# Nanobody mutations against the aromatic and loop surface of a bacterial cold-shock domain

## Target, site and starting interface

The target is a cold-shock domain protein from the *Sinorhizobium/Ensifer* group, and the sequence shown may be one domain of a longer protein. Cold-shock domains are small folds best known for binding single-stranded nucleic acids. The binder is a nanobody of 117 residues. Both chains are numbered sequentially from their first residue, so binder numbers do not follow an antibody scheme.

Target sequence: MITGTIMRFDFNRGYGFVKPEDGSRAVYVDARALYRSGIKSIFPGQTFRFEIWKDEKGRIAARNLRL

Starting nanobody sequence: EVQLVESGGGLVQPGGSLRLSCAASGGTISNAVMGWFRQAPGKEREFVAAILVKYGLVAYADSVKGRFTISADNSKNTAYLQMNSLKPEDTAVYYCAKYGPYGPADWGQGTLVTVSS

Structure prediction before any mutation:
Amino acid sequence: MITGTIMRFDFNRGYGFVKPEDGSRAVYVDARALYRSGIKSIFPGQTFRFEIWKDEKGRIAARNLRL
Amino acid sequence: EVQLVESGGGLVQPGGSLRLSCAASGGTISNAVMGWFRQAPGKEREFVAAILVKYGLVAYADSVKGRFTISADNSKNTAYLQMNSLKPEDTAVYYCAKYGPYGPADWGQGTLVTVSS
């Protein structure tokens, strides 16, 4: 798992990005991933631990997020 | 095209509670973002809370965190705002909104909440 900070989350579009603390490329996260992780509330600047995976559309995305 | 009808406003003492309802018709809210906004006399309309209904993901304005809870009931096609620990500064007309592609698009008529002190 890696640690990162949610940069912004567009509620209207249902996705956002998490910036890893090691400075690597920002990682896609969507509302479904948050839901499956048990995350019900988010704020800009909120920190998560998460796994990176390649989703069904080939995107590098976050999953298994926890506070 | 979607009609939103707010209810549940009224006069309440500081520290009291109210539950606002926003019944939607002419369209379902199950895949929508629903929001609550408020406008106090002489002020701009401000964001209070939003919910991405499909996943139950919520966000709140800092001024209401811990006191207000947004929710939705798909079977009733209705969004709610539970307001606890009300303060005089919460006095406003509360508006329900359904988001479109660019943010809030369909609006209710508003319901007045007065917190007297």
């Amino acid at each position: 798992m890696i640690t990162g900070t949610i940069m912004r989350f567009d509620f209207n579009r249902g996705y956002g990005f998490v910036k890893p603390e090691d400075g690597s490329r920002a990682v896609y996260v969507d509302a479904r991933a948050l839901y499956r992780s048990g995350i019900k509330s988010i704020f800009p600047g909120q920190t998560f631990r998460f796994e990176i995976w390649k989703d069904e559309k080939g995107r590098i995305a976050a999953r298994n997020l926890r506070l | 095209e979607v009609q939103l009808v707010e209810s549940g406003g009224g006069l309440v003492q500081p520290g009291g509670s109210l539950r606002l309802s926003c019944a939607a018709s002419g369209g379902t809210i199950s895949n929508a973002v629903m929001g609550w906004f408020r406008q106090a006399p002489g002020k701009e309309r401000e964001f209070v809370a939003a919910i991405l209904v499909k996943y139950g993901l919520v966000a709140y304005a800092d001024s209401v965190k811990g006191r207000f809870t947004i929710s939705a009931d798909n079977s009733k096609n209705t969004a709610y705002l539970q307001m606890n620990s009300l303060k005089p500064e919460d006095t406003a007309v509360y508006y329900c909104a359904k988001y479109g592609p660019y943010g809030p698009a369909d609006w209710g008529q508003g319901t007045l909440v007065t917190v007297s002190s």

Every structure and every effect on binding described here is computed, not measured: each verdict rests on how a structure prediction model scored the interface.

The target site combines exposed aromatic and aliphatic residues (Phe9, Phe11, Leu34, Ile42, Phe43) with a helical patch (Ala31, Arg32, Tyr35) and polar loop positions (Asn12, Lys40, Ser41). In the starting model, the binder's CDR2 supplies most of the contacts. Its Leu52 and Ala59 lie against target Phe11, Tyr55 covers the helical patch, and Leu57 reaches Phe9, Phe11, Leu34, Lys40 and Ile42. Val58 pairs backbone to backbone with Lys40. From CDR1, Val33 also meets Phe11, while CDR3 residues Gly100 and Pro101 hydrogen-bond to Asn12 through their backbones. Framework Lys65 rests against Phe43.

## Round 1: L52E + G56H

With both CDR2 mutations in place, the modelled interaction gets much weaker, and the parent sequence stays as it was. In the parent, Leu52 packs against target Phe11 and Gly56 only grazes Lys40. The model places neither Glu52 nor His56 with confidence. A likely reason is that glutamate brings a negative charge to a spot where leucine met an aromatic ring, although the effect of His56 cannot be separated.

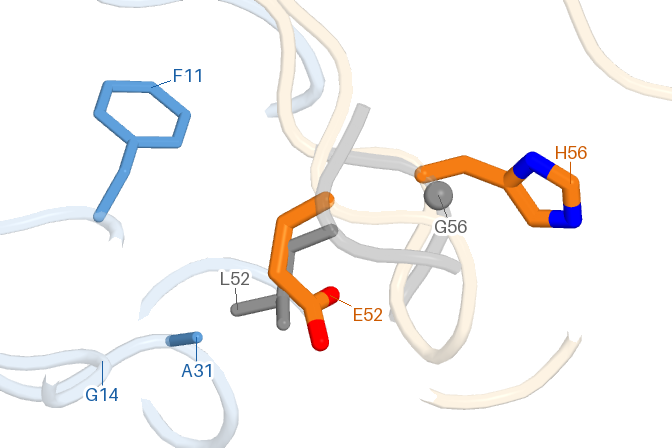
Close-up of L52E and G56H, with the old side chains gray, the new ones orange and target residues Phe11, Gly14 and Ala31 blue. Throughout, dashed lines are the polar contacts of just the one model drawn; the text goes by what most predictions agree on, which may be fewer bonds.

## Round 2: I51E + Y99P

The modelled interface deteriorates with this pair, one mutation in CDR2 and one in CDR3, so neither is kept. Binder Ile51 had made slight contact with target Phe11, and Tyr99 had done the same with Asn12. Neither replacement is confidently positioned. Proline lacks tyrosine's aromatic ring and glutamate adds charge near Phe11; either change could plausibly contribute.

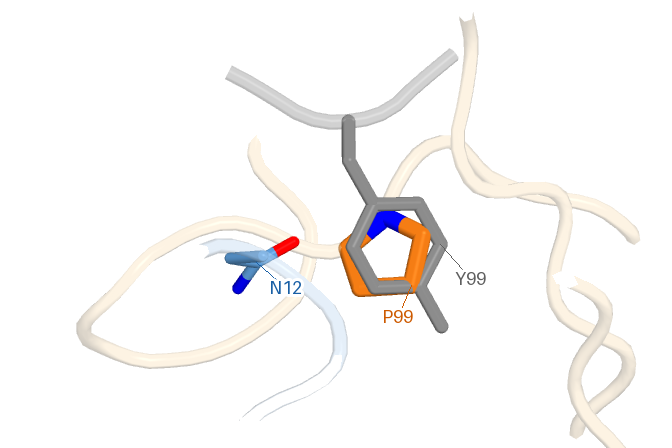
Close-up of Y99P, with target residue Asn12 drawn.

## Round 3: Y55W + V58Q

Here the modelled interaction gets stronger, and both CDR2 mutations enter the parent sequence. Trp55 keeps the contacts that Tyr55 had with target Ala31, Arg32 and Tyr35. Gln58 keeps the backbone pairing with Lys40, extends it to Ile42, and still lies against Ser41. Nearby, binder Leu57 and Tyr60 now pack on Ser41, while Leu57 gives up its packing on Lys40. The larger aromatic surface of tryptophan and the polar side chain of glutamine both plausibly suit their surroundings, but the gain belongs to the pair.

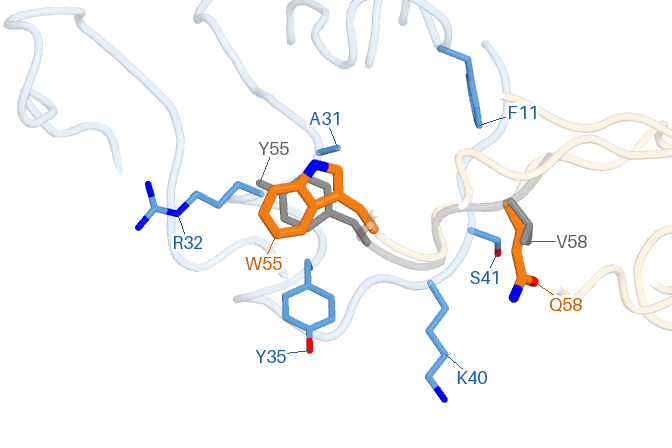
Close-up of Y55W and V58Q, with target residues Phe11, Ala31, Arg32, Tyr35, Lys40 and Ser41 drawn.

## Round 4: G100N + P101S

These two CDR3 mutations leave the modelled interface essentially unchanged, and they are not carried forward. Asn100 and Ser101 both preserve the backbone hydrogen bonds to target Asn12 that Gly100 and Pro101 made. The one listed loss is binder Tyr60's packing on Ser41. Because the bonds to Asn12 come from the backbone, they can plausibly survive these modest side-chain changes.

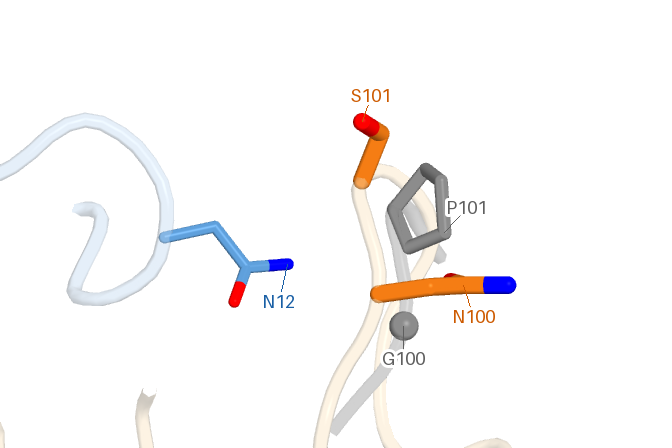
Close-up of G100N and P101S, with target residue Asn12 drawn.

## Round 5: G100F + G103F

Two phenylalanines in place of CDR3 glycines make the modelled interaction much weaker, and the parent sequence is retained. Gly100 had hydrogen-bonded to target Asn12 through its backbone, and Gly103 had touched the same residue lightly. Neither phenylalanine is placed with confidence. Sheer bulk is the likeliest problem, though the pair does not show which position suffers more.

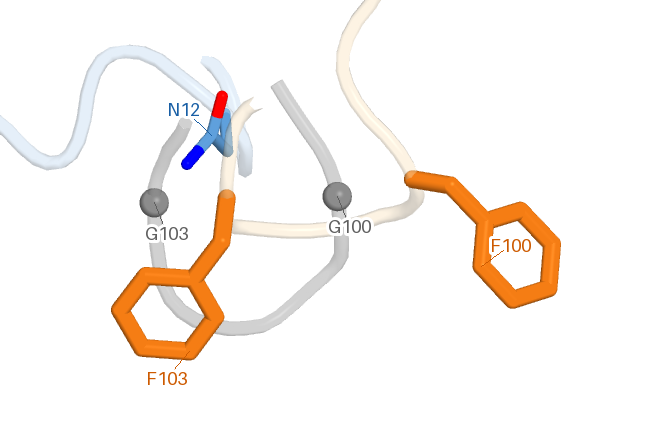
Close-up of G100F and G103F, with target residue Asn12 drawn.

## Round 6: V33Y + Q58L

The modelled interface deteriorates sharply when CDR1 and CDR2 change together in this way, so both mutations are dropped. Val33 had packed on target Phe11; Gln58 had paired with Lys40 and Ile42 through its backbone and rested on Ser41. The model is unsure where either new residue sits. Leucine removes a polar side chain beside Lys40 and Ser41, but the original Val58 was workable there, so the bulkier Tyr33 may carry part of the cost.

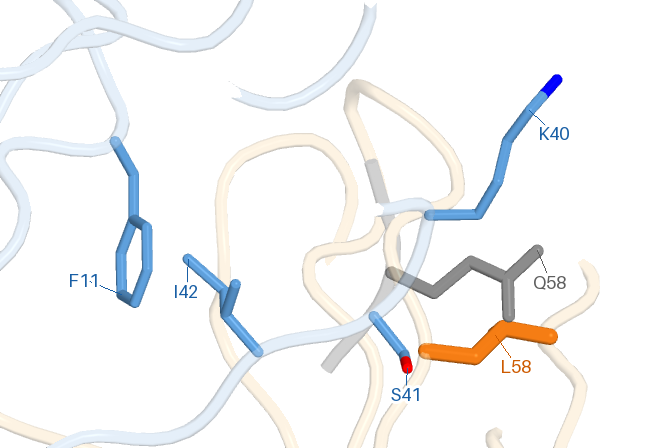
Close-up of Q58L, with target residues Phe11, Lys40, Ser41 and Ile42 drawn.

## Round 7: L52G + Y99N

A much weaker modelled interaction follows from this CDR2 and CDR3 pair, and the parent sequence does not change. Leu52 had supplied packing on target Phe11, while Tyr99 brushed Asn12. Neither Gly52 nor Asn99 has a reliable predicted position. Glycine has no side chain with which to cover Phe11, and asparagine has no aromatic ring; both losses probably matter, in unknown proportion.

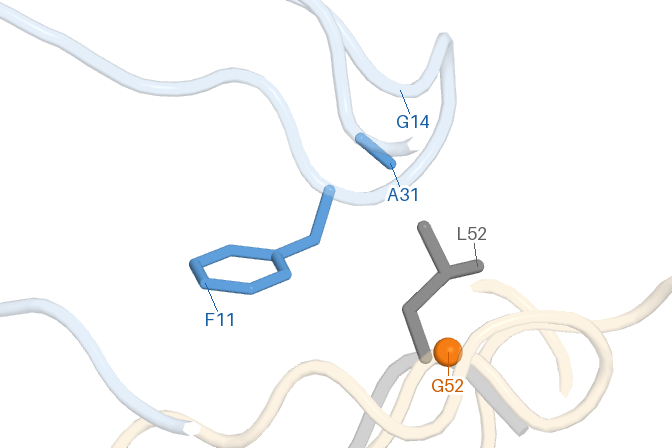
Close-up of L52G, with target residues Phe11, Gly14 and Ala31 drawn.

## Round 8: Y99I + G100A

Neighbouring mutations in CDR3 again weaken the modelled interaction, and neither is kept. Ile99 still touches target Asn12 lightly, but Ala100 no longer makes the backbone hydrogen bond that Gly100 made there. Pro101 likewise exchanges its hydrogen bond to Asn12 for packing, and binder Tyr102 gains a hydrogen bond to Arg13. That gain apparently does not make up for the lost backbone bonds to Asn12.

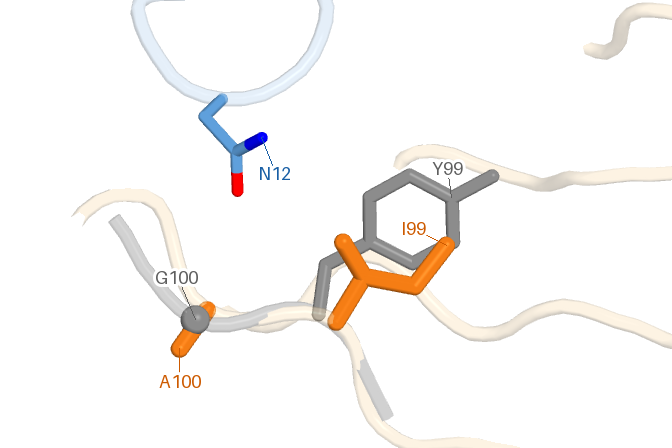
Close-up of Y99I and G100A, with target residue Asn12 drawn.

## Round 9: L52V + G56L

This CDR2 pair costs the design: the modelled interface deteriorates, and the parent sequence stands. Val52 still packs on target Phe11, and Leu56 adds a light touch on Tyr35 to the existing one on Lys40. Elsewhere, binder Tyr60 loses its packing on Ser41 and Lys65 loses Phe43. Valine is smaller than leucine and may fill the space beside Phe11 less well, but Leu56 could be equally responsible.

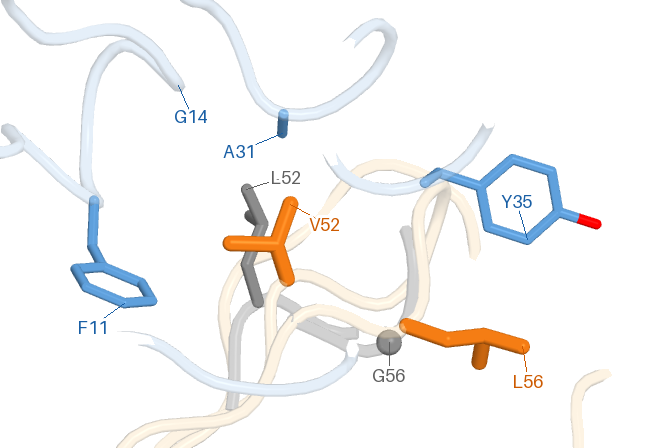
Close-up of L52V and G56L, with target residues Phe11, Gly14, Ala31 and Tyr35 drawn.

## Round 10: L52Y + A59F

Adding two aromatic rings in CDR2 makes the modelled interaction much weaker, and both mutations are discarded. Leu52 and Ala59 had each packed on target Phe11. Their replacements have no dependable predicted placement. Both are considerably larger than the residues they replace, so crowding around Phe11 is a reasonable inference, without showing which ring is worse.

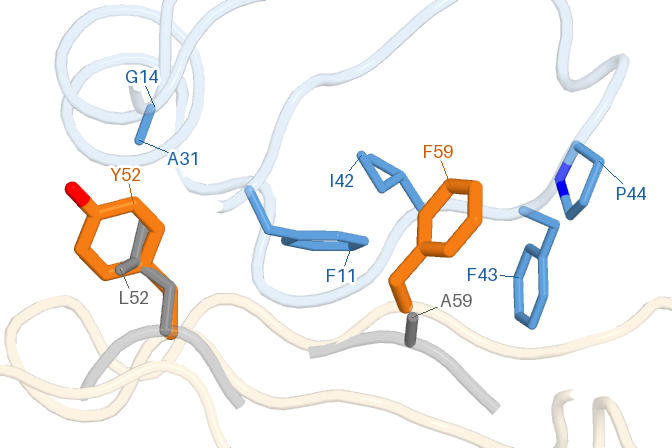
Close-up of L52Y and A59F, with target residues Phe11, Gly14, Ala31, Ile42, Phe43 and Pro44 drawn.

## Round 11: W55M + Q58W

The modelled interface deteriorates badly with this exchange at two CDR2 positions, and the parent sequence keeps Trp55 and Gln58. Trp55 had covered target Ala31, Arg32 and Tyr35, while Gln58 had paired with Lys40 and Ile42 and lain on Ser41. Neither new side chain is confidently located. Methionine is greasy but not aromatic, and tryptophan is far bulkier than glutamine; the two effects remain entangled.

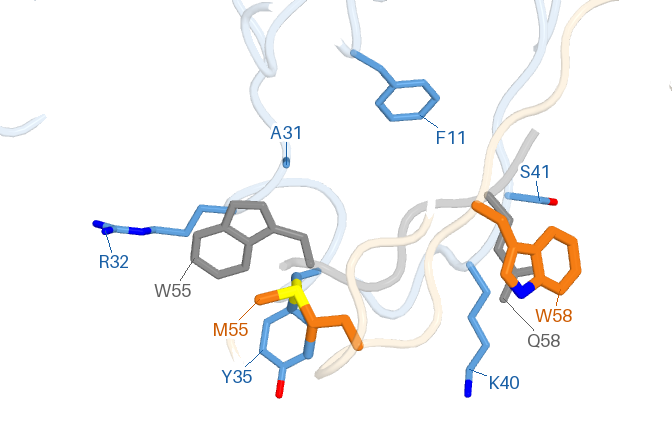
Close-up of W55M and Q58W, with target residues Phe11, Ala31, Arg32, Tyr35, Lys40 and Ser41 drawn.

## Round 12: Y99W + Y102R

With this CDR3 pair the modelled interaction gets stronger, and both mutations join the parent sequence. Trp99 now packs on target Asn12, where Tyr99 made only slight contact. Arg102 touches Asn12 as lightly as Tyr102 did. The improvement comes despite the loss of Pro101's backbone hydrogen bond to Asn12 and of Tyr60's packing on Ser41. Tryptophan's larger aromatic surface is a plausible source of the gain, but Arg102 has not been tested apart from it.

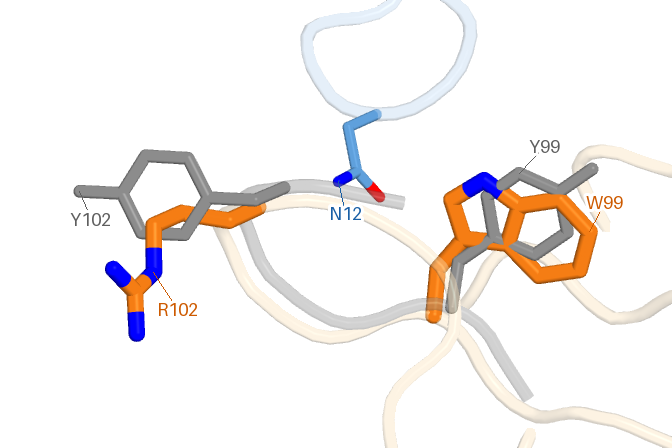
Close-up of Y99W and Y102R, with target residue Asn12 drawn.

## Round 13: W55S + Q58K

Changing these CDR2 positions to serine and lysine leaves the modelled interaction much weaker, so the parent sequence is unaltered. Trp55's broad contact with target Ala31, Arg32 and Tyr35 is at stake, as is Gln58's position by Lys40, Ser41 and Ile42. The model settles on no clear placement for either substitute. Serine is too small to replace an indole, and Lys58 would put a positive charge near Lys40; either could account for the loss.

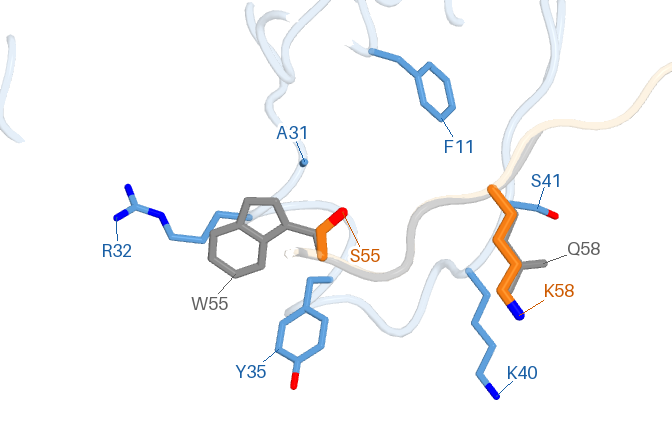
Close-up of W55S and Q58K, laid onto the earlier design's pose, with target residues Phe11, Ala31, Arg32, Tyr35, Lys40 and Ser41 drawn.

## Round 14: L52F + G103H

The modelled interface deteriorates strongly, and neither the CDR2 nor the CDR3 mutation is retained. In the current parent, Leu52 makes light contacts with target Phe11, Gly14 and Ala31, and Gly103 touches Asn12. Phe52 and His103 are both poorly defined in the prediction. Each adds a ring where a smaller residue sat, so excess size is a fair inference, shared between the two positions.

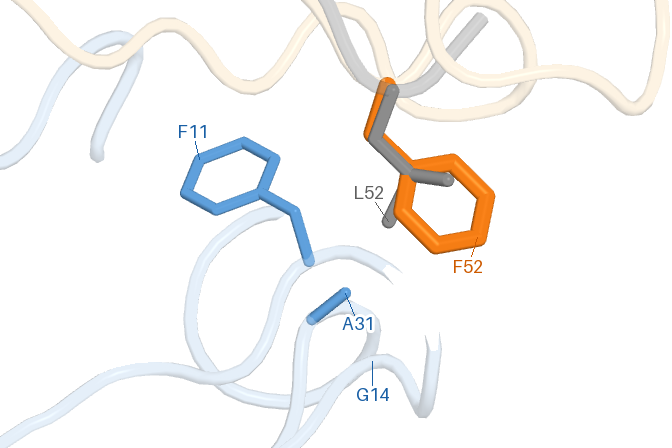
Close-up of L52F, with target residues Phe11, Gly14 and Ala31 drawn.

## Round 15: V33L + G56R

No real change in the modelled interaction results from this CDR1 and CDR2 pair, and the parent sequence is left alone. Leu33 packs on target Phe11 and Asn12 just as Val33 did. Arg56 touches Lys40 as lightly as Gly56. Valine and leucine are both aliphatic and similar in size, which fits the unchanged contacts at position 33.

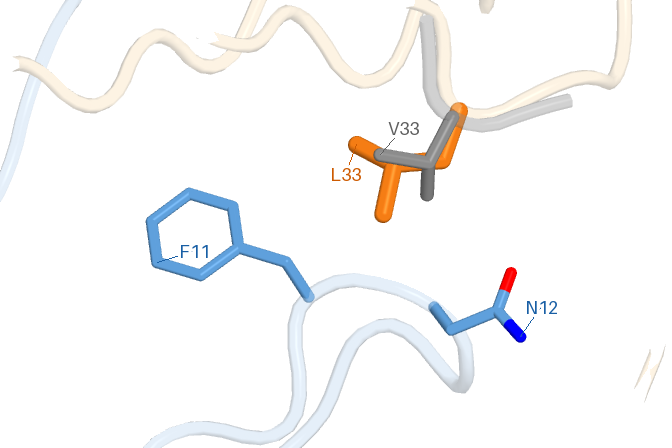
Close-up of V33L, with target residues Phe11 and Asn12 drawn.

## Round 16: G56A + G103E

The modelled interaction gets weaker, and both glycines stay in the parent sequence. Contacts hardly register the change: Ala56 still grazes target Lys40, Glu103 still grazes Asn12, and Pro101 even regains its backbone hydrogen bond to Asn12. These contacts do not explain the loss. The charged, larger side chain at position 103 is one possible cause, but not an isolated one.

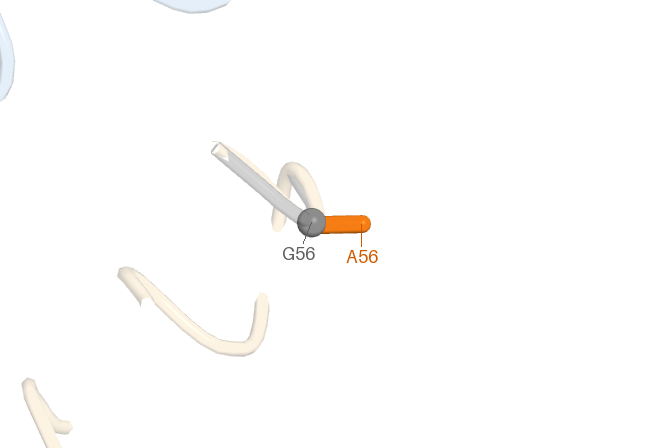
Close-up of G56A, with no target residue close enough to be drawn.

## Round 17: P101L + G103A

This CDR3 pair makes the modelled interaction much weaker, and neither mutation is adopted. Leu101 forms a backbone hydrogen bond to target Asn12 that Pro101 lacks in the parent, and Ala103 keeps Gly103's slight contact with the same residue. On contacts alone the design should not suffer, so the size of the drop remains unexplained.

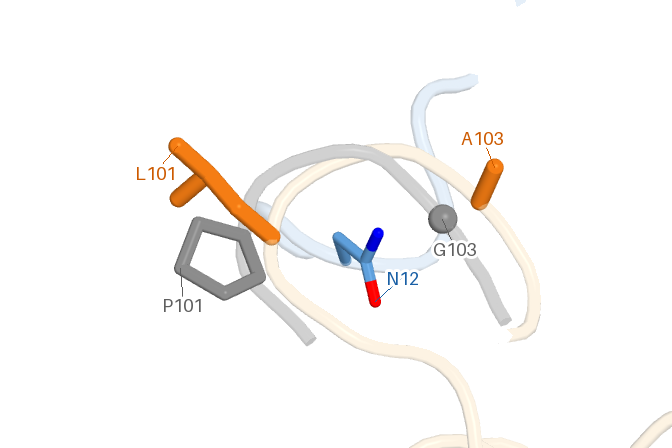
Close-up of P101L and G103A, with target residue Asn12 drawn.

## The best design

The best design is the parent sequence from round 12, which carries Y55W + V58Q + Y99W + Y102R. Its predicted interaction is far stronger than that of the starting nanobody, though the model's confidence in the interface is only moderate.

Final nanobody sequence: EVQLVESGGGLVQPGGSLRLSCAASGGTISNAVMGWFRQAPGKEREFVAAILVKWGLQAYADSVKGRFTISADNSKNTAYLQMNSLKPEDTAVYYCAKWGPRGPADWGQGTLVTVSS

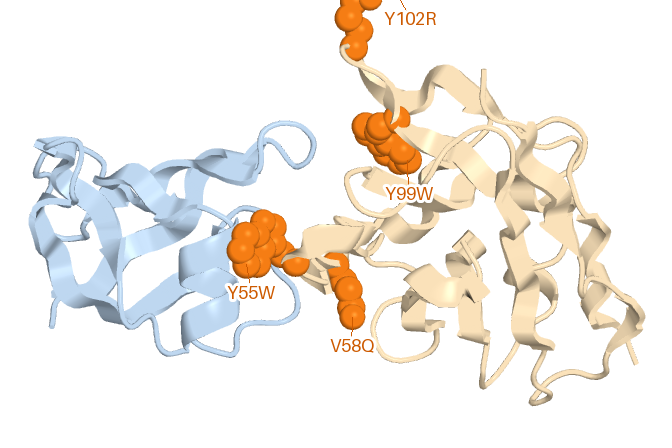
The whole final complex, with the target pale blue, the binder pale orange and the side chains that differ from the start shown as orange spheres.

## What this target wants from a binder

The predictions favor a CDR2 that offers a differently shaped side chain to each part of the site. At binder position 55, a broad aromatic residue suits target Ala31, Arg32 and Tyr35: tryptophan appears in the improved pair, while methionine and serine appear in much weaker ones. At position 58, glutamine is the favored choice beside Lys40, Ser41 and Ile42. Valine is workable, whereas leucine, tryptophan and lysine all occur in losing pairs.

Around target Phe11, the predictions favor moderate aliphatic residues. Leucine at position 52 outlasts glutamate, glycine, valine, tyrosine and phenylalanine, though each was tested with a partner. Valine or leucine serves at position 33, and small Ala59 is best left alone. Leu57, never varied, packs across Phe9, Phe11, Leu34, Ser41 and Ile42, and is worth preserving.

Near target Asn12, the predictions favor tryptophan at position 99 over tyrosine, proline, asparagine or isoleucine, with the caveat that Arg102 arrived alongside it. Position 100 should keep its backbone hydrogen bond to Asn12, which glycine and asparagine both manage. Glycine is the safest choice at position 103, since phenylalanine, histidine, glutamate and alanine all appear in weaker pairs.

The main things to avoid are charge or added bulk against Phe11, loss of the aromatic ring at position 55, and large side chains at CDR3 glycines. An extra hydrogen bond to Asn12 is no guarantee of improvement: two pairs gained one at position 101 and were still predicted to bind less well. Because every mutation was tested in a pair, single changes would be needed to settle how much each position contributes.